# Reading the interface of a minibinder for a DUF1203 protein

Let us begin with a tryptophan. It sat in a loop of our target, a DUF1203 domain-containing protein from Actinomycetes, beside a helix that mixed small and hydrophobic side chains with glutamates. Facing it was a helical minibinder of 73 residues. All the structures and binding outcomes here came from computation, and none from measurement.

The target: MDVRAVPAEVLAGLRRADDAGRARAAETTEAGGHPLRCCLTRARPGDRIVLLSYAPLLRWAAETGCDPGPYLETGPVFVHAEPCAGHPGGWPAGFHGGHRVLRAYSADGRILGGRIGEPEELPLIAAELLADPANAVLHVRAVEYGCFLHEVRRA

The starting binder: GENEEIIKEFKEFLKKEFGSYADKVYKALKLRIYKKIAEKRGEKENVDKSKVSYEEFKEFFEEYIKIFEFLKR

Folding the sequences together gives this model.
Amino acid sequence: MDVRAVPAEVLAGLRRADDAGRARAAETTEAGGHPLRCCLTRARPGDRIVLLSYAPLLRWAAETGCDPGPYLETGPVFVHAEPCAGHPGGWPAGFHGGHRVLRAYSADGRILGGRIGEPEELPLIAAELLADPANAVLHVRAVEYGCFLHEVRRA
Amino acid sequence: GENEEIIKEFKEFLKKEFGSYADKVYKALKLRIYKKIAEKRGEKENVDKSKVSYEEFKEFFEEYIKIFEFLKR
């Protein structure tokens, strides 16, 4: 499985103007704990972070040439304010603090369904979903607030 | 025995795939396999683990190995 943070080249653009067309102000987090989509780690106290509007299916559309149409979603993601080391690959141990939804999308960017699991179940659920070739990409999302966390793809 | 050998094989696979997270994934996998066995038998999510044969458990184990091997490609 290919577990993907938001790529560094995408983040460089988003830091100038996010997917809502805004330049967002960075802040220093006092408590830390924010799930950072640039590296799939939790912010430490004192980290410089920014909250950006992000539409993951825009990147899917750019890669595949599809038109997701009304299934495009834009929502908030925390990232490091400055470039960071990124995510080295693999399931991000310790990143998921609670249950998540794995939302399945077709190659054309259409929602095919979703499944909820506890953090340790998520790689198993992702594997089951990706075994079906109709599911082209998965989005892992928070349940209560619905925020996008990261993609999972076949490698 | 055979049960120990399969458990060792799958734990080694999970360790390769998930590193330090492998033990947590293995616990979740066991629960998920027993749930699937209960569903196949028409039972609720609770199955008497003492009445699950080695071959039955192994069958689901091997399905997950095949899925993970496929997804690495």
């Amino acid at each position: 499985m290919d577990v993907r943070a938001v790529p560094a080249e995408v983040l460089a653009g988003l830091r100038r103007a996010d997917d809502a067309g805004r330049a967002r102000a960075a802040e220093t987090t006092e408590a830390g704990g924010h799930p950072l989509r640039c590296c799939l780690t939790r912010a430490r106290p004192g980290d410089r972070i920014v909250l950006l509007s992000y539409a993951p299916l825009l990147r899917w559309a750019a890669e595949t040439g599809c038109d997701p149409g009304p299934y495009l979603e834009t929502g908030p993601v925390f990232v490091h304010a400055e470039p960071c080391a990124g995510h080295p690959g693999g399931w991000p141990a310790g990143f998921h603090g609670g249950h998540r939804v794995l939302r399945a999308y077709s190659a054309d960017g259409r929602i095919l369904g979703g499944r909820i699991g506890e953090p340790e179940e998520l790689p198993l659920i992702a594997a089951e979903l990706l075994a079906d070739p109709a599911n082209a990409v998965l989005h892992v999302r928070a349940v209560e607030y619905g925020c996008f966390l990261h993609e999972v793809r076949r490698a | 025995g055979e049960n120990e050998e399969i458990i060792k094989e799958f734990k080694e696979f999970l360790k390769k795939e998930f590193g330090s997270y492998a033990d947590k994934v293995y616990k979740a996998l066991k629960l998920r396999i027993y749930k699937k066995i209960a569903e196949k038998r028409g039972e609720k999510e609770n199955v008497d683990k003492s009445k699950v044969s080695y071959e039955e458990f192994k069958e689901f184990f091997e399905e997950y190995i095949k899925i993970f091997e496929f997804l690495k490609r």

Throughout, Met1 and all residues numbered above 90 belong to the target, and the rest to the binder. Our tryptophan, Trp91, lay against Phe18 and Tyr21. Binder helix 2 ran past Leu124, with Arg32 pairing with Glu121 and Glu128, while helix 3 covered Ala127 and Ala131 and reached Met1. Each round was compared with the baseline, the best design up to that point.

## The target's termini and the tryptophan loop

Round 1 combined Lys49Glu, Leu71Ile and Lys72Asn, and predicted binding was much stronger. Ile71 kept leucine's packing against Met1, Ala127, Leu130 and Arg154, but its backbone hydrogen bond moved from Met1 to Ala155. Where Lys72 had only grazed the target, Asn72 hydrogen-bonded to the Met1 backbone. Position 49 had no lasting contact. Holding both target termini may have mattered, although no substitution could be credited alone. All three entered the baseline.

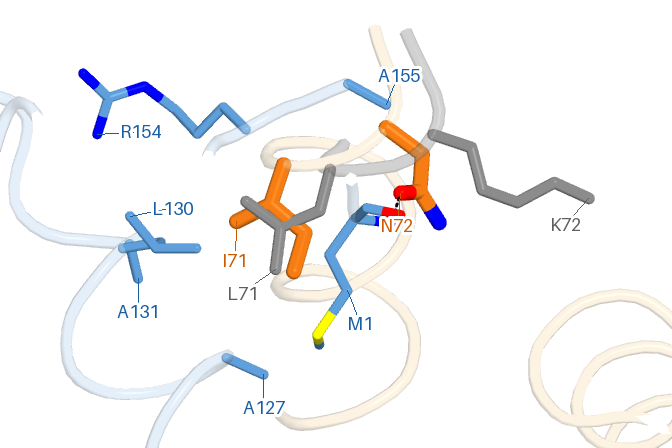
Leu71Ile and Lys72Asn near the target's Met1, Ala127, Leu130, Arg154 and Ala155, with old side chains gray, new ones orange and target residues blue. Dashes in these pictures mark polar contacts in a single prediction; the text follows the consensus of the predictions, so the two can differ.

In round 2, Tyr21Phe was predicted to boost binding. Removing the hydroxyl cost the hydrogen bonds to the backbone of Pro119 and Glu120, yet the ring stayed against Trp91, Ala93 and Glu120 and now packed on Pro119 too. Nonpolar contact apparently counted for more here than those bonds. Phe21 was kept.

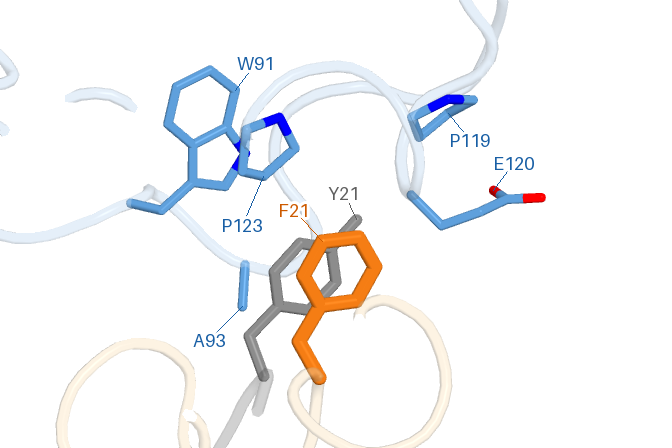
Tyr21Phe among the target's Trp91, Ala93, Pro119 and Glu120.

Round 3 tried Asn72Met, which was predicted to diminish binding sharply. Methionine rested against Met1 but had no amide with which to bond to its backbone. That polar link was probably worth more than the packing, and Asn72 stayed.

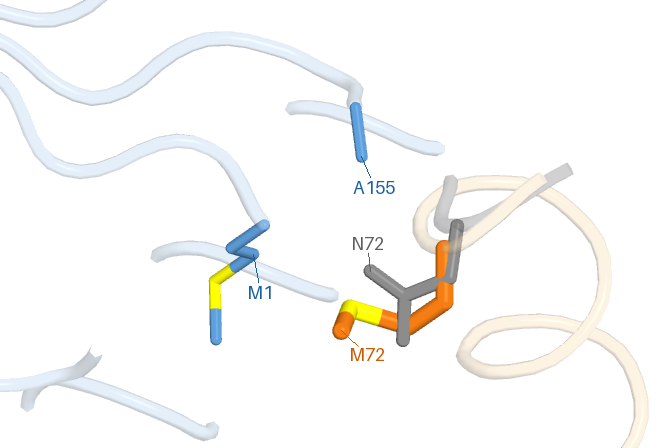
Asn72Met beside the target's Met1 and Ala155.

Tyr64Asn, Asn72Met and Arg73Tyr made up round 4, and this design was predicted to bind far more weakly. The short Asn64 lost tyrosine's hydrogen bond and packing with Glu128, and Tyr73 only brushed the termini. Arg32 also lost its salt bridge to Glu121. Backbone bonds from Met72 and Ile71 to Met1 and a Lys36 salt bridge to Glu128 evidently did not compensate. The baseline stood.

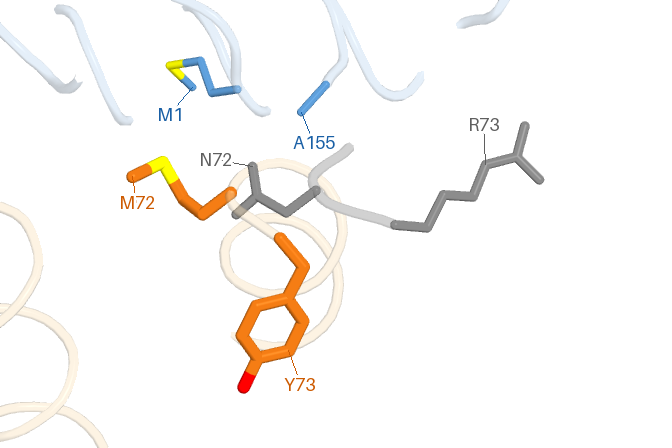
Asn72Met and Arg73Tyr near the target's Met1 and Ala155.

## From the tryptophan loop along the target helix

Round 5 brought Phe18Met, Ala28Tyr and Phe70Asn, a set predicted to be very damaging. Met18 held Pro123 but not Trp91, and Tyr28 reached only the glutamates that alanine already touched, Glu120 and Glu121. Asn70 gave up the ring's packing on Ala131 and Arg154, a plausible cost, though not an isolated one. None was retained.

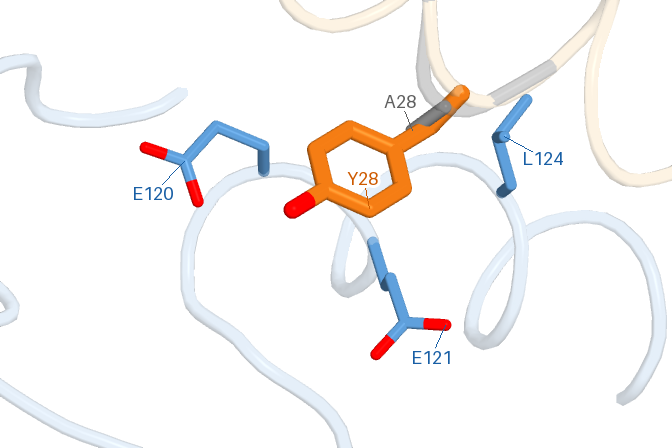
Ala28Tyr facing the target's Glu120, Glu121 and Leu124.

With Phe21His, Leu29Ala and Arg73Trp in round 6, predicted binding was much weaker. The smaller, more polar His21 kept Ala93 but let go of Trp91, Pro119 and Glu120. Ala29 still touched Leu124, and Trp73 gained Met1, Pro123 and Ala127. Those additions seemingly could not offset the losses, so the baseline remained.

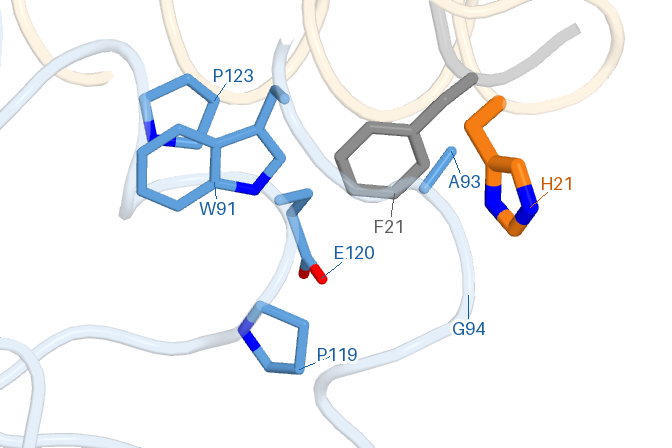
Phe21His near the target's Trp91, Ala93, Pro119 and Glu120.

Round 7, with Glu17Ala, Phe18Leu and Val25Ile, was expected to hurt considerably. Ala17 lost a faint touch on Trp91, and Leu18 held neither Trp91 nor Pro123. Ile25 added Glu120 to its contact with Leu124, but helix 1 had come away from the tryptophan, perhaps the larger effect. The set was dropped.

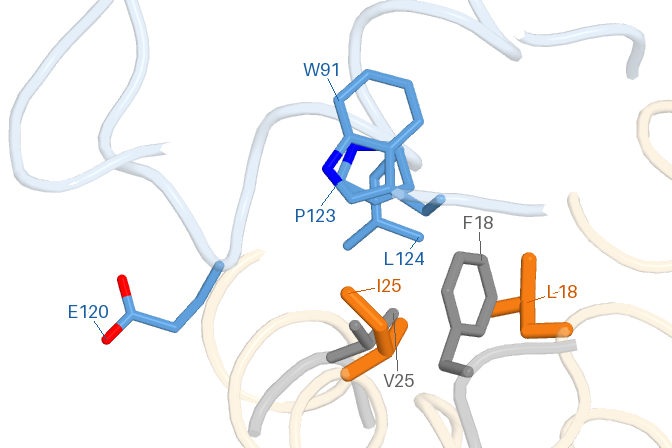
Val25Ile and Phe18Leu with the target's Trp91, Glu120, Pro123 and Leu124.

Round 8 introduced Phe18Met, Leu31Lys and Glu43Leu, and the result was predicted to bind more tightly. This time the flexible, nonpolar methionine preserved both of phenylalanine's partners, Trp91 and Pro123. Glu17 gained a backbone hydrogen bond with Trp91, and Val25 picked up Glu120 and Pro123. Positions 31 and 43 made no stable contact, so the cause was unclear. All three were carried forward.

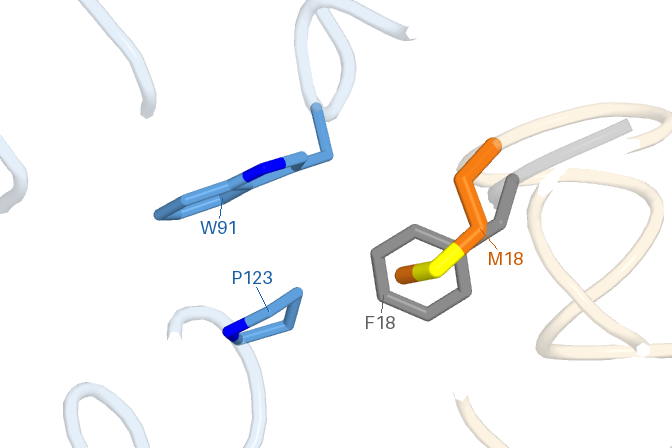
Phe18Met against the target's Trp91 and Pro123.

## The aromatic contacts and the binder's tail

For round 9, Phe21Ile, Ile67Leu and Asn72Lys were predicted to diminish binding greatly. Branched Ile21 merely skimmed Trp91 and Pro119, where the flat ring had packed, and Lys72 lost the bond to Met1. Leu67 kept Ala127 and Ala131 and added Glu128. The losses at opposite ends of the site were the likelier causes, and the baseline held.

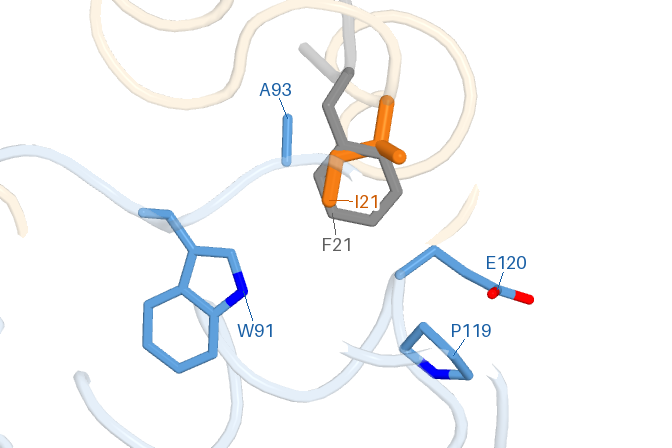
Phe21Ile beside the target's Trp91, Ala93, Pro119 and Glu120.

Round 10 applied Phe21Ser, Lys40Ser and Phe68Glu, and predicted binding was far weaker. The binder could not be placed reliably, so new contacts could not be read. Two rings were gone, and a charge replaced the one that had covered Met1, Leu124 and Ala127, presumably a poor match for that nonpolar patch. Nothing was adopted.

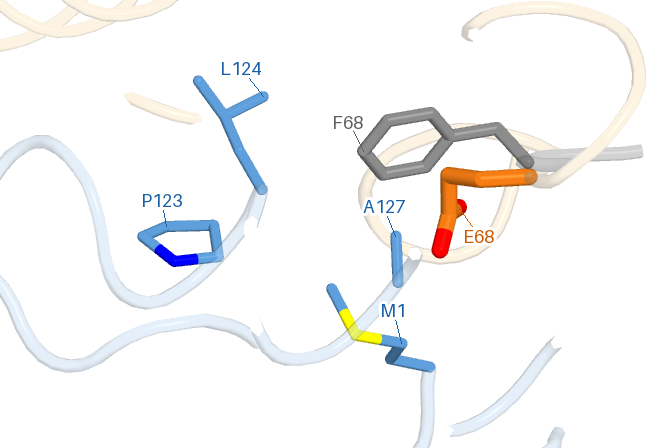
Phe68Glu with the target's Met1, Pro123, Leu124 and Ala127.

Arg73Lys, alone in round 11, was predicted to be tolerated, with no real change. Both positively charged side chains only brushed Ala155, suggesting little was at stake. Arg73 remained.

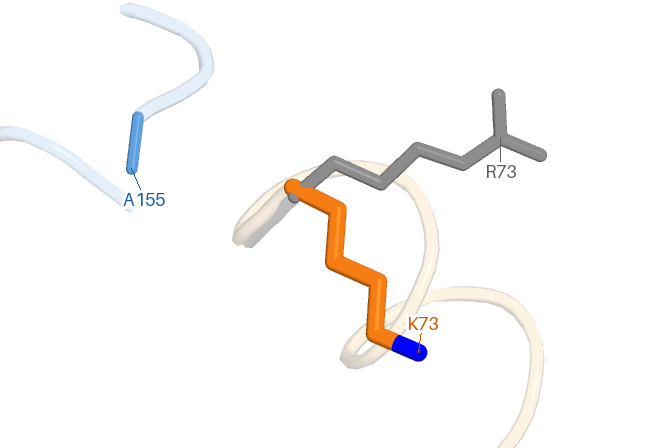
Arg73Lys next to the target's Ala155.

In round 12, Met18Ala, Phe68Leu and Arg73Lys were expected to hurt badly. Ala18 lost Pro123 and scarcely reached Trp91. Leu68 lost Leu124 and only grazed Met1 and Ala127, while Lys73 made no lasting contact. Since Arg73Lys alone had been neutral, the shrunken hydrophobic side chains were the probable cause. The baseline was unchanged.

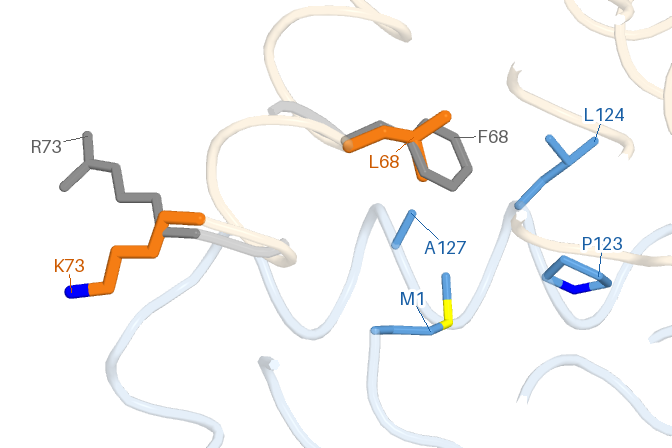
Phe68Leu and Arg73Lys near the target's Met1, Pro123, Leu124 and Ala127.

## The glutamates and the far end of the target helix

Round 13 tested Leu29Phe, Arg32Lys and Phe70Glu, together predicted to be damaging. Phe29 packed on Leu124 as leucine had. Lys32 stayed near the like-charged Arg115 and kept the salt bridge to Glu128, but lost Glu121, perhaps because arginine's broad head spans two carboxylates more easily. Glu70 abandoned Ala131 and Arg154. These were set aside.

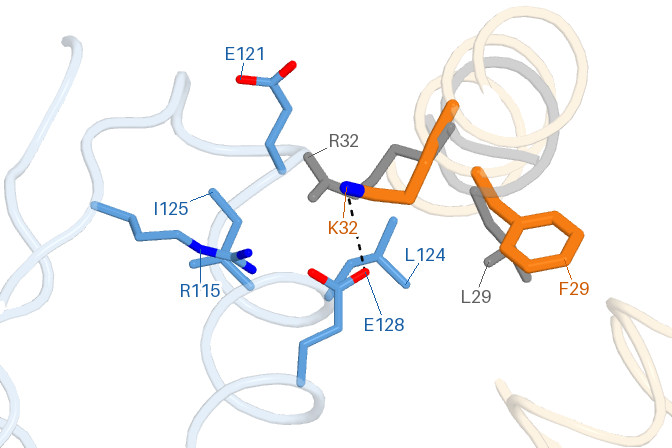
Arg32Lys and Leu29Phe facing the target's Arg115, Glu121, Leu124 and Glu128.

Glu17Lys, Leu29Val and Ile71Leu followed in round 14, giving a design predicted to bind much more weakly. No trustworthy arrangement emerged to explain why. The original residues had engaged Trp91, Leu124 and the termini, so the substitutions could have disturbed the whole length of the site. The baseline stayed.

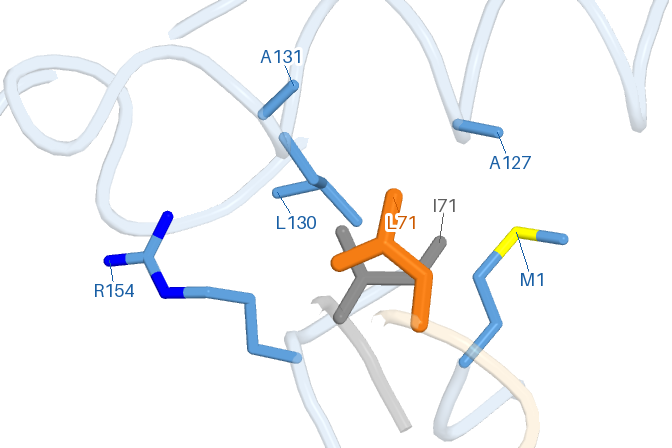
Ile71Leu among the target's Met1, Ala127, Leu130 and Arg154.

Round 15 joined Glu4Ser, Phe61Leu and Phe70Tyr, which were predicted to be advantageous. Tyr70 packed on Ala131 and Arg154 just as phenylalanine had, and positions 4 and 61 had no persistent target contact before or after. The contacts did not explain the gain. All three joined the baseline.

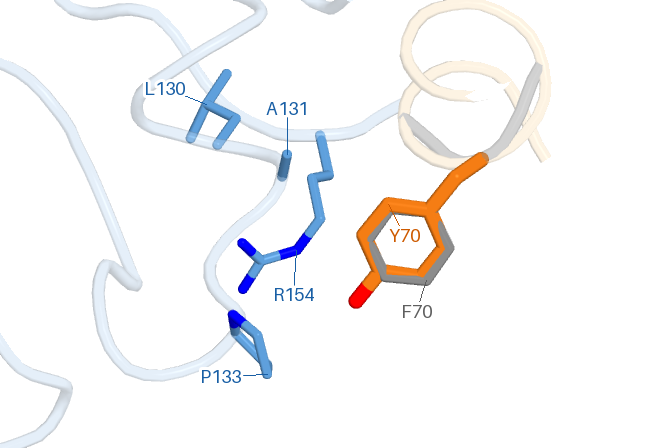
Phe70Tyr beside the target's Ala131 and Arg154.

Round 16 reversed one of them with Tyr70Phe, and predicted binding was essentially unchanged. Either ring covered Ala131 and Arg154, so the hydroxyl appeared dispensable. The preceding gain therefore probably came from Glu4Ser, Phe61Leu or both, perhaps through the binder's own fold. Tyr70 was retained.

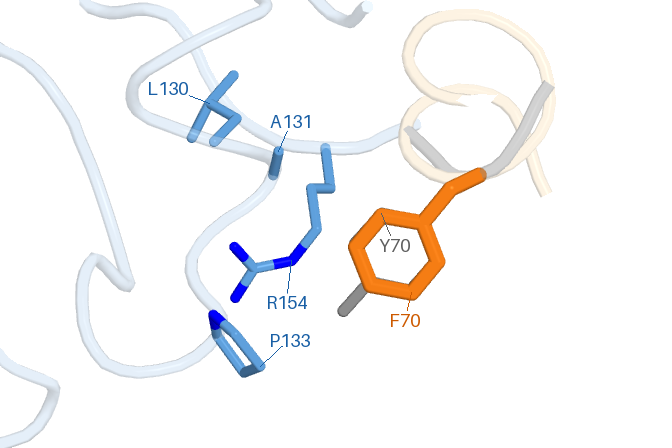
Tyr70Phe beside the target's Ala131 and Arg154.

## The whole interface

The best design came from round 15 and carried the substitutions of rounds 1, 2, 8 and 15. It was predicted to bind far more tightly than the starting binder, with a confidently modelled interface.

Its sequence: GENSEIIKEFKEFLKKEMGSFADKVYKALKKRIYKKIAEKRGLKENVDESKVSYEEFKEFLEEYIKIFEYINR

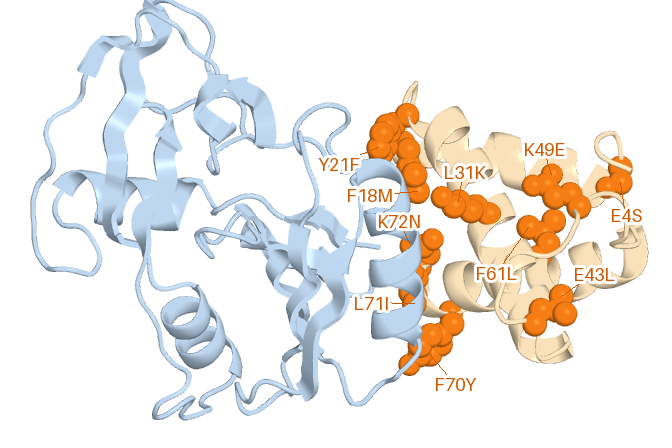
The final complex, with the target pale blue, the binder pale orange and side chains that differ from the start as orange spheres.

So what does this target want? At Trp91 and Pro119, the predictions favor a nonpolar ring at binder position 21, supported by methionine or phenylalanine at 18 against Pro123. Along the target helix, they favor hydrophobic cover from Val25, Leu29, Ile67 and Phe68, with Arg32 bridging Glu121 and Glu128 and Tyr64 bonding to Glu128. Toward the termini, they favor phenylalanine or tyrosine at 70, isoleucine at 71, and asparagine at 72 to bond with the Met1 backbone.

They argue against methionine at 72 and, less firmly because those substitutions came in groups, against shrinking 18 or giving up the rings at 21, 64, 68 and 70. Above all, the predictions favor preserving contact at both ends of the site, since extra packing elsewhere did not make up for losing it.